# Edits to a minibinder against an OmpR-family response regulator

The target was an OmpR-family DNA-binding response regulator from Azospirillaceae.

Target sequence: MPEILVVEDADGPRNDLIDYLCLKQYGASGAADGAEARALLAQQRFDLVILDIGLPDCHGFDLAREIRDRYGLSCGIIMLTGMGGVDDKVAGLASGADIYLVKHASLREVEANVRSLLRRLSETVTVAPKPAHARPVTDWRLEDTSWCLTSPHGAQVQLTATEFACIAKLMKARGSAIPRQDLIAALDRPSMRYNERNLDGLISRLRRKVAQFCGMELPISVVYGVGYVFRPIAA

Starting binder: MIVWAYEYRRNGRVTIILETDDGNQYRFVINEKTKRIMLAIYSPDNYDEDFGDYYKIGIEEVEEKVEDEEVIEYAEKVYEEVKRR

Co-folded model of the target and the binder:
């Protein structure tokens, strides 16, 4: 679960953004000022920091520079600015922030940029194996009791019952294509009927979810005129 | 009927994710300090997180947004635990 720090002096906006990020299954912490933000950064690692330029005790550009100096590209930085013009872009170039948003950007727009930035960072960083006490993972793993999907690099994503049923069916086929109708039947529920449209939608959203939380493409391909296949790693 | 539930406490929030047998998914974030709730509901035909509306509500408004009685009862149970803390 990506860990995000929100640095904003106004309680309302800070709480709303944290609540929304939690709704989207991020870990989120808040700081009301630069001193609090620095204390949190000293206690734990964050994958991304969202910070207001105008903090009560420091300039947000200085904090952004400190984060960039300490963490390099391993921590994303989104600046929230009240100015919203070309002059903000020029002033921000020296800070090392990755994205600049106007302070009144919707929660949905902020999250979309969080998702986009986290995806770019995972593509540009060599993904390390899990800690030394964990065994290297060379294939995708699916946990039946927790409904957790684990990538070859050890990143994990929590699945819903429907997502689990879909992936379980595909992975059990061991590289054989599963016709859409057979996948639909595997998703069958007394109160819910799947069809090809909402199956295709489920697969599309599952790809996005895995990209967000695992930083790599879910290896499910369309087999034209047949259905879907889960491609195993290494033939 | 609830077929899947995921609940965790983090940073002063309790997050609840519930899936019912009709394929709907309900997400609640309860702020432990303010007691306010952020709620989103996703349907099987709309699993795109960008299409879902969210509501900023209190506990009394959950019944206005949610029809499934089991989901309401689950949310109310967790909310009462939050209040006792």
């Amino acid at each position: 679960m990506p860990e995000i720090l929100v640095v904003e002096d106004a309680d309302g906006p800070r709480n709303d953004l944290i609540d929304y990020l939690c709704l989207k299954q991020y870990g989120a912490s808040g700081a009301a000022d630069g001193a609090e933000a620095r204390a949190l950064l000293a206690q734990q690692r964050f994958d991304l920091v969202i910070l207001d330029i105008g903090l009560p005790d420091c300039h947000g550009f200085d904090l952004a520079r400190e984060i960039r100096d300490r963490y390099g590209l391993s921590c994303g930085i989104i600046m929230l600015t009240g100015m919203g013009g070309v002059d903000d872009k020029v002033a921000g170039l020296a800070s090392g922030a990755d994205i600049y948003l106007v302070k009144h950007a919707s929660l949905r727009e902020v999250e979309a940029n969080v998702r986009s930035l986290l995806r770019r960072l995972s593509e540009t960083v060599t993904v390390a194996p899990k800690p030394a006490h964990a065994r290297p993972v060379t294939d995708w793993r699916l946990e039946d009791t927790s409904w957790c999907l684990t990538s070859p690099h050890g990143a994990q994503v929590q699945l819903t019952a429907t997502e689990f049923a879909c992936i379980a069916k595909l992975m059990k086929a061991r590289g054989s294509a599963i016709p859409r109708q057979d996948l639909i039947a595997a998703l069958d529920r007394p109160s819910m009927r799947y069809n090809e449209r909402n199956l295709d939608g489920l697969i599309s959203r599952l790809r996005r979810k895995v990209a967000q939380f695992c930083g790599m493409e879910l290896p499910i391909s369309v087999v034209y005129g047949v259905g879907y296949v889960f491609r195993p790693i290494a033939a | 009927m609830i077929v899947w539930a995921y609940e965790y406490r983090r940073n002063g929030r309790v997050t609840i994710i519930l899936e019912t047998d009709d394929g709907n998914q309900y997400r609640f974030v309860i702020n432990e300090k303010t007691k306010r709730i952020m709620l989103a509901i996703y349907s099987p035909d709309n699993y795109d997180e960008d299409f879902g509306d969210y509501y900023k509500i209190g506990i009394e408004e959950v019944e206005e947004k949610v029809e499934d009685e089991e989901v309401i009862e689950y949310a109310e149970k967790v909310y009462e635990e939050v209040k006792r803390r």

All structures and binding outcomes here were predicted computationally, and none was measured.

1. The first step combined Leu39Phe, Asp48Leu and Tyr54Glu, and predicted binding was weaker than for the starting design, which remained the incumbent. Leu48 gave up a salt bridge to target Arg208 and only grazed Lys24, while Glu54 lost the tyrosine's packing on target Tyr20 and Leu107. Position 39 stayed peripheral and the pose shifted. Either loss could have contributed.

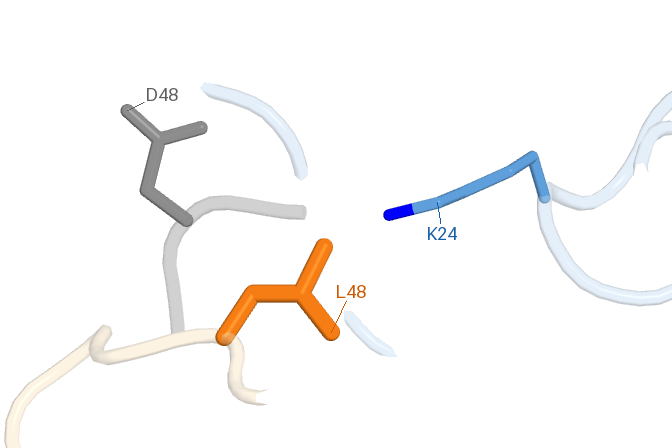
Asp48Leu near target Lys24, with the old side chain gray, the new one orange and target residues blue. The close-ups each come from a single predicted structure, whose polar contacts are dashed; the text follows the consensus of the predictions, so the two can differ.

2. Asp21Pro, Asp50Asn and Lys56Gly together had a strongly negative predicted effect. In the incumbent, Asp21 hydrogen-bonded to target Ser191, Asp50 formed salt bridges with target Arg115 and Arg208, and Lys56 paired with target Asp16. Each edit removed a charge, but the variant could not be placed reliably, so its contacts were unknown.

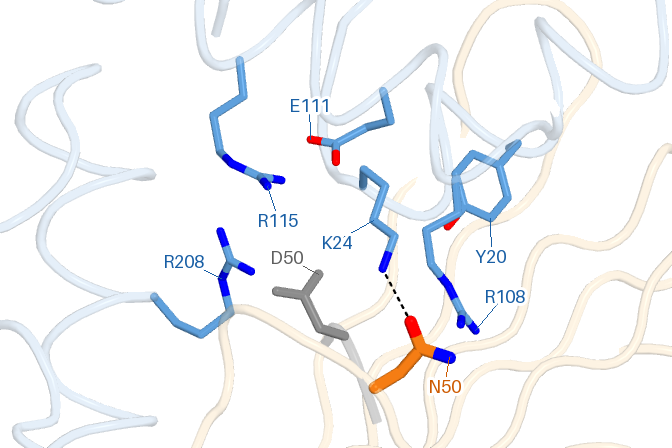
Asp50Asn with target Tyr20, Lys24, Arg108, Glu111, Arg115 and Arg208.

3. With Arg13Lys and Asp48Ser, predicted binding was far weaker, and no dependable pose emerged. Binder Arg13 had engaged target Asn15, Ile18 and Asp19. Lysine keeps the charge but lacks arginine's broad hydrogen-bonding group, and serine cannot form Asp48's salt bridge. Their effects could not be separated.

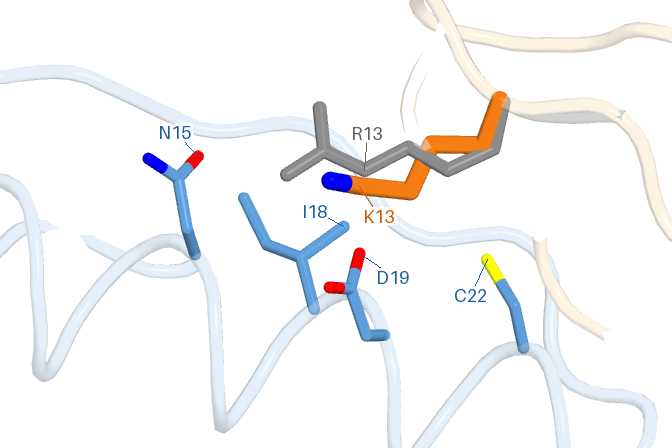
Arg13Lys, laid onto the earlier pose, with target Asn15, Ile18, Asp19 and Cys22.

4. Asn11Phe and Arg27His weakened predicted binding. The loop residue Asn11 had hydrogen-bonded to target Ser29 and the Ala28 backbone, whereas phenylalanine only packed against Glu3, Gly27 and Ala28. As the pose shifted, position 27 exchanged a hydrogen bond to the backbone of target Leu23 for packing on Val223. The added packing apparently did not replace the polar contacts.

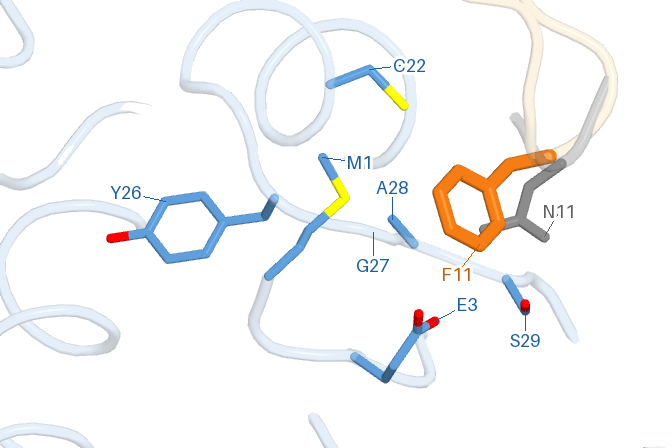
Asn11Phe with nearby target residues, including Glu3, Gly27, Ala28 and Ser29.

5. Phe51Tyr left predicted binding essentially unchanged and was not retained. This residue in the binder's first helix had made no stable contact, but as tyrosine it packed on target Lys24 and hydrogen-bonded to Lys24 and Glu111. The shifted pose separated binder Trp4 from target Thr160 and binder Asp48 from target Arg208, perhaps cancelling the gain.

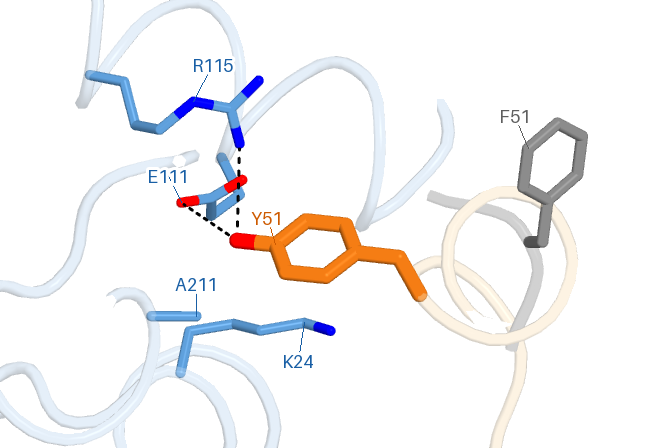
Phe51Tyr with target Lys24, Glu111, Arg115 and Ala211.

6. Tyr47Trp strengthened predicted binding and became the incumbent. Also in the first helix, the tyrosine had only brushed target Leu202 and Arg205, while tryptophan packed against Arg205. Its larger ring probably offered the arginine a better surface. The gain came despite loss of the salt bridge between binder Asp48 and target Arg208.

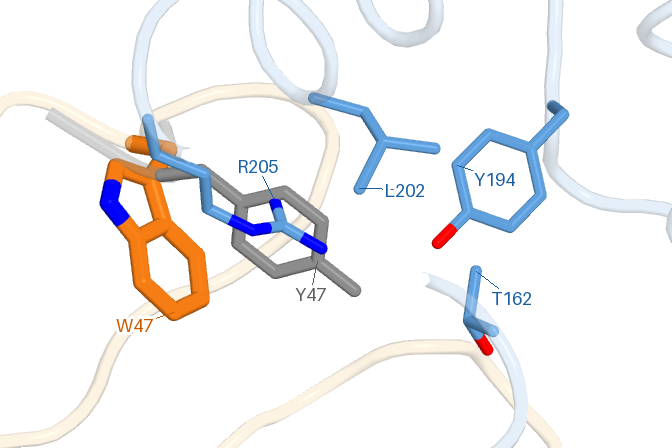
Tyr47Trp with target Thr162, Tyr194, Leu202 and Arg205.

7. For Arg10His, Glu19Lys and Lys56Ala, the predicted effect was strongly negative. Binder Glu19, on the second strand, had hydrogen-bonded to target Thr160, Thr162 and the backbone of Ala161 and Thr162. Lysine, whose side chain cannot accept such bonds, merely grazed Leu159. The other edits removed salt bridges to target Glu3 and Asp16, although His10 reached the target's Ala28 backbone in the altered pose.

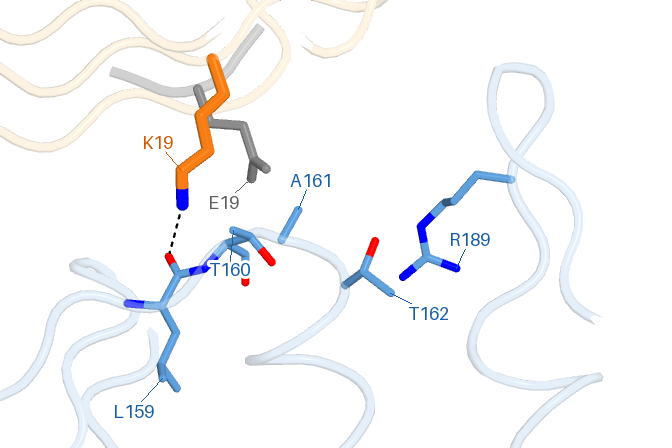
Glu19Lys with target Leu159, Thr160, Ala161, Thr162 and Arg189.

8. Predicted binding was weaker after Trp4Gln. The tryptophan on the binder's first strand had packed against target Trp147, Leu159 and Thr160, and glutamine held no lasting contact. The pose moved, and binder Glu19 lost its bonds to target Thr160 and Thr162, suggesting that the large ring also helped position the neighbouring strand.

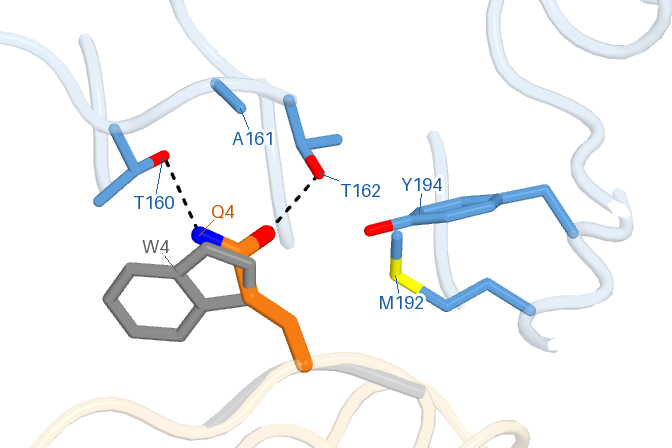
Trp4Gln with target Thr160, Ala161, Thr162, Met192 and Tyr194.

9. Arg10Glu with Arg13His made predicted binding much weaker. Glu10 put a negative charge beside target Glu3, where arginine had formed a salt bridge. His13 hydrogen-bonded to target Asp19 but lost the salt bridge to it and the contacts with Asn15 and Ile18. The pose shifted, and poorer charge matching was a plausible cause.

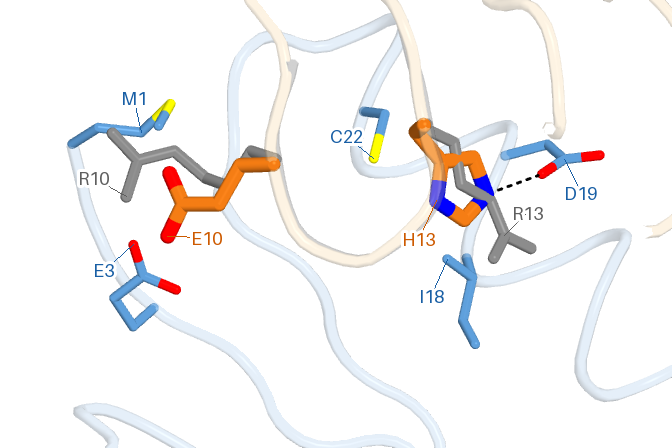
Arg13His and Arg10Glu with target Met1, Glu3, Ile18, Asp19 and Cys22.

10. Asp45Tyr had a large negative predicted effect. This loop position still hydrogen-bonded to target Asn198 and added packing on Arg197 and Asn198, so its own contacts did not explain the result. The bulkier ring may have displaced the binder, since binder Asp50 lost its salt bridge to target Arg115 and binder Trp4 left target Leu159.

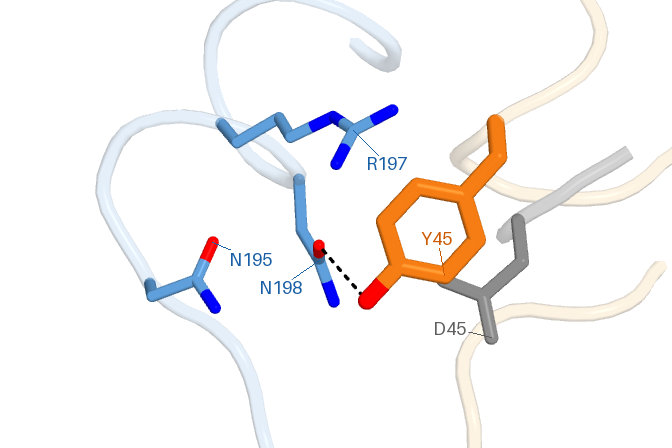
Asp45Tyr with target Asn195, Arg197 and Asn198.

11. The predicted effect of Asn11Ile was negative. Isoleucine made no persistent contact, forfeiting the hydrogen bonds to target Ala28 and Ser29. Consistent with step 4, this edge of a target strand seemed to prefer a polar partner to a hydrophobic one.

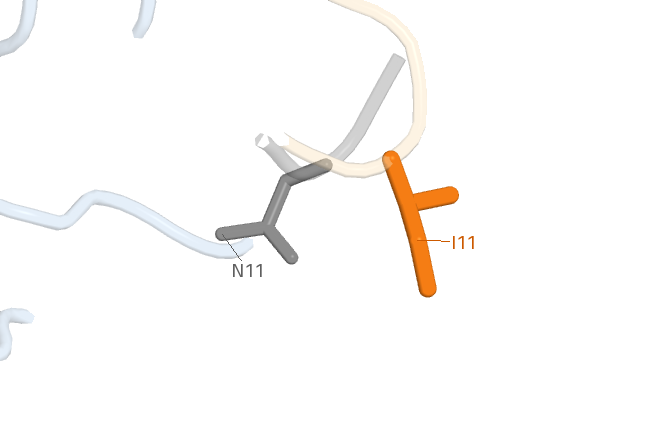
Asn11Ile, with no target residue close enough to be drawn.

12. Ile17Asn, Asn31Val and Leu39Glu sharply weakened predicted binding, and the complex could not be modelled with confidence. Ile17 had packed on target Gln25, while Asn31 lay at the fringe of target Asn15 and Asp19, and Leu39 at that of Leu23. Making hydrophobic strand residues polar might have disturbed the binder's own sheet, but this remained conjecture.

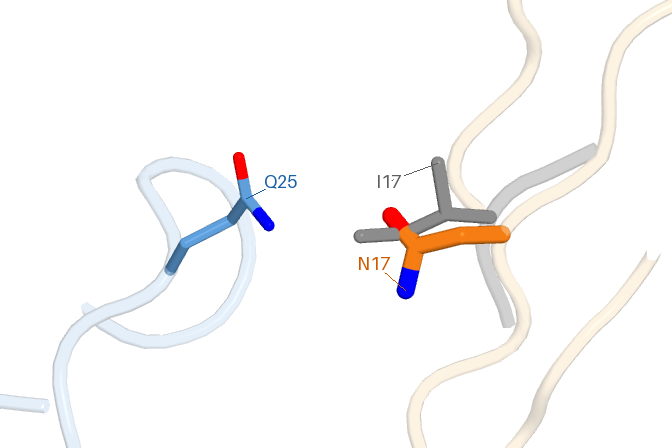
Ile17Asn, laid onto the earlier pose, with target Gln25.

13. Gln25Glu and Glu70Asp gave stronger predicted binding, and both entered the incumbent. On the binder's third strand, Gln25 had scarcely reached target Thr160, whereas glutamate packed on it and hydrogen-bonded to the Ala161 backbone. Carboxylates suit exposed backbone amides, and position 70 made no stable contact in either form, but neither edit was tested alone. In the new pose, binder Trp4 moved onto target Ala161 and Thr162, and binder Val3 met target Tyr194.

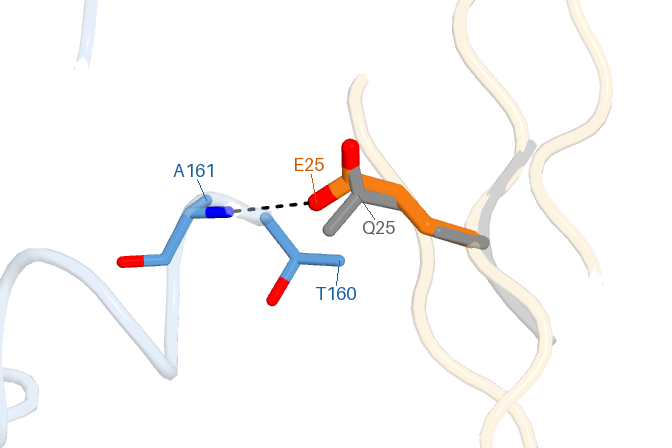
Gln25Glu with target Thr160 and Ala161.

14. The predicted effect of Asp48Gln, Phe51Tyr and Ile59Val was positive, and all three were carried forward. Tyr51 kept the phenylalanine's packing on target Gln158 and added contacts with Lys24 and Glu111, as in step 5. Position 48 still packed on target Phe213, and position 59 remained without a steady partner. Because Phe51Tyr had been neutral earlier, the gain may have depended on the changed pose or the accompanying edits.

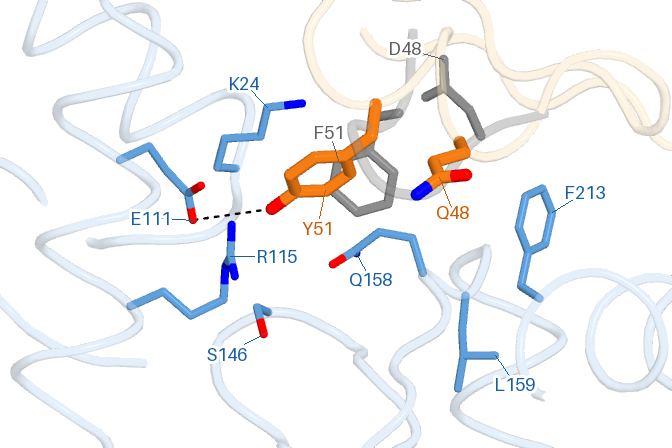
Phe51Tyr and Asp48Gln with target residues including Lys24, Glu111, Gln158 and Phe213.

15. Gly58Glu weakened predicted binding. Neither residue at this loop position held a target contact, and elsewhere binder Tyr6 and Asp53 gained polar contacts with target Arg189 and Arg108, respectively. Contacts therefore offered no explanation, though the loop may have favored glycine's backbone freedom.

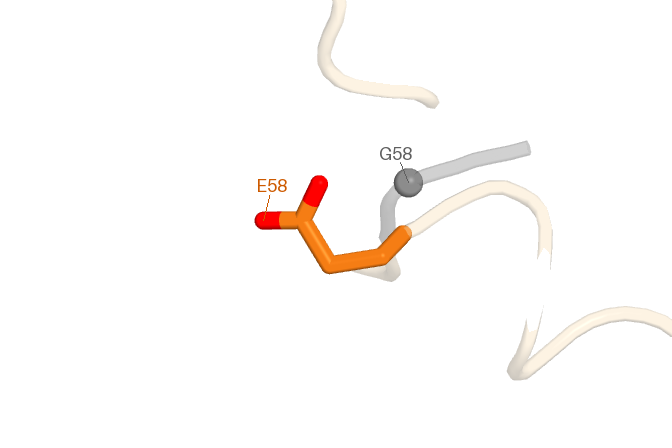
Gly58Glu, with no target residue close enough to be drawn.

16. Tyr6Lys together with Gly58Glu had a roughly neutral predicted effect, and the incumbent stayed. Lys6 only skimmed target Arg189, on which tyrosine had packed, and Glu58 again had no stable partner. Binder Trp4 traded target Arg189 for Pro190, and binder Glu19 lost target Tyr194. Comparison with step 15 suggested that Tyr6Lys offset the cost of Gly58Glu, for reasons the contacts left unclear.

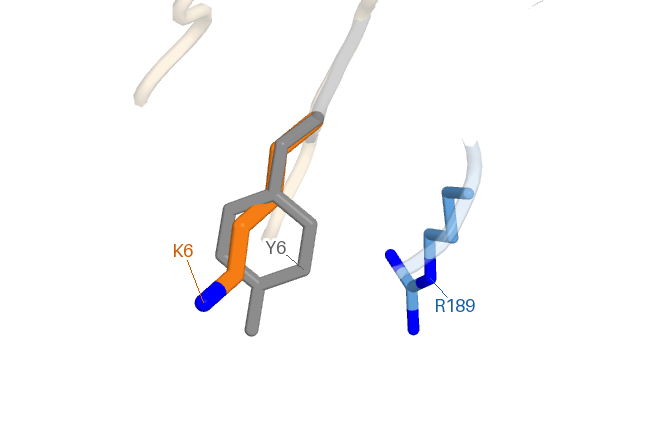
Tyr6Lys with target Arg189.

The best design was that of step 14, carrying Gln25Glu, Tyr47Trp, Asp48Gln, Phe51Tyr, Ile59Val and Glu70Asp. Its interface was modelled confidently, and its predicted binding was far stronger than that of the starting design.

Final binder: MIVWAYEYRRNGRVTIILETDDGNEYRFVINEKTKRIMLAIYSPDNWQEDYGDYYKIGVEEVEEKVEDEDVIEYAEKVYEEVKRR

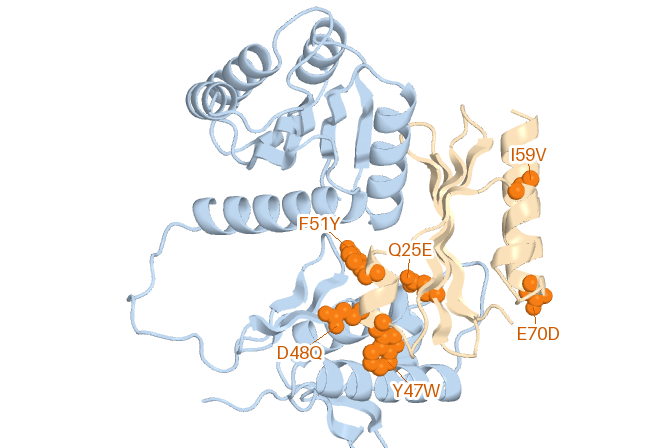
The whole final complex, with the target pale blue, the binder pale orange and the side chains that differ from the start as orange spheres.

The predictions favored large aromatic residues at binder positions 4 and 47. In the final model, Trp4 lay against target Ala161, Thr162, Leu187, Arg189 and Tyr194, and Trp47 against target Arg208, Lys209 and Phe213. Single edits also supported a polar asparagine at 11, beside target Ala28.

Evidence from combined edits was less direct. It favored acidic side chains at binder positions 19 and 25, facing target Thr160 to Thr162, and tyrosine at 51, between target Lys24 and Glu111. It also favored Arg10, Arg13 and Lys56 opposite target Glu3, Asp19 and Asp16, respectively. Binder Val29, Met38 and Ala40 covered target Leu23 but were never varied.

The predictions disfavored glutamine at binder position 4, hydrophobic residues at 11, tyrosine at 45, glutamate at 58 on its own, and combinations that reversed the charge at 10 or 19. Added local contacts did not ensure stronger predicted binding, particularly when the pose moved and existing contacts were lost.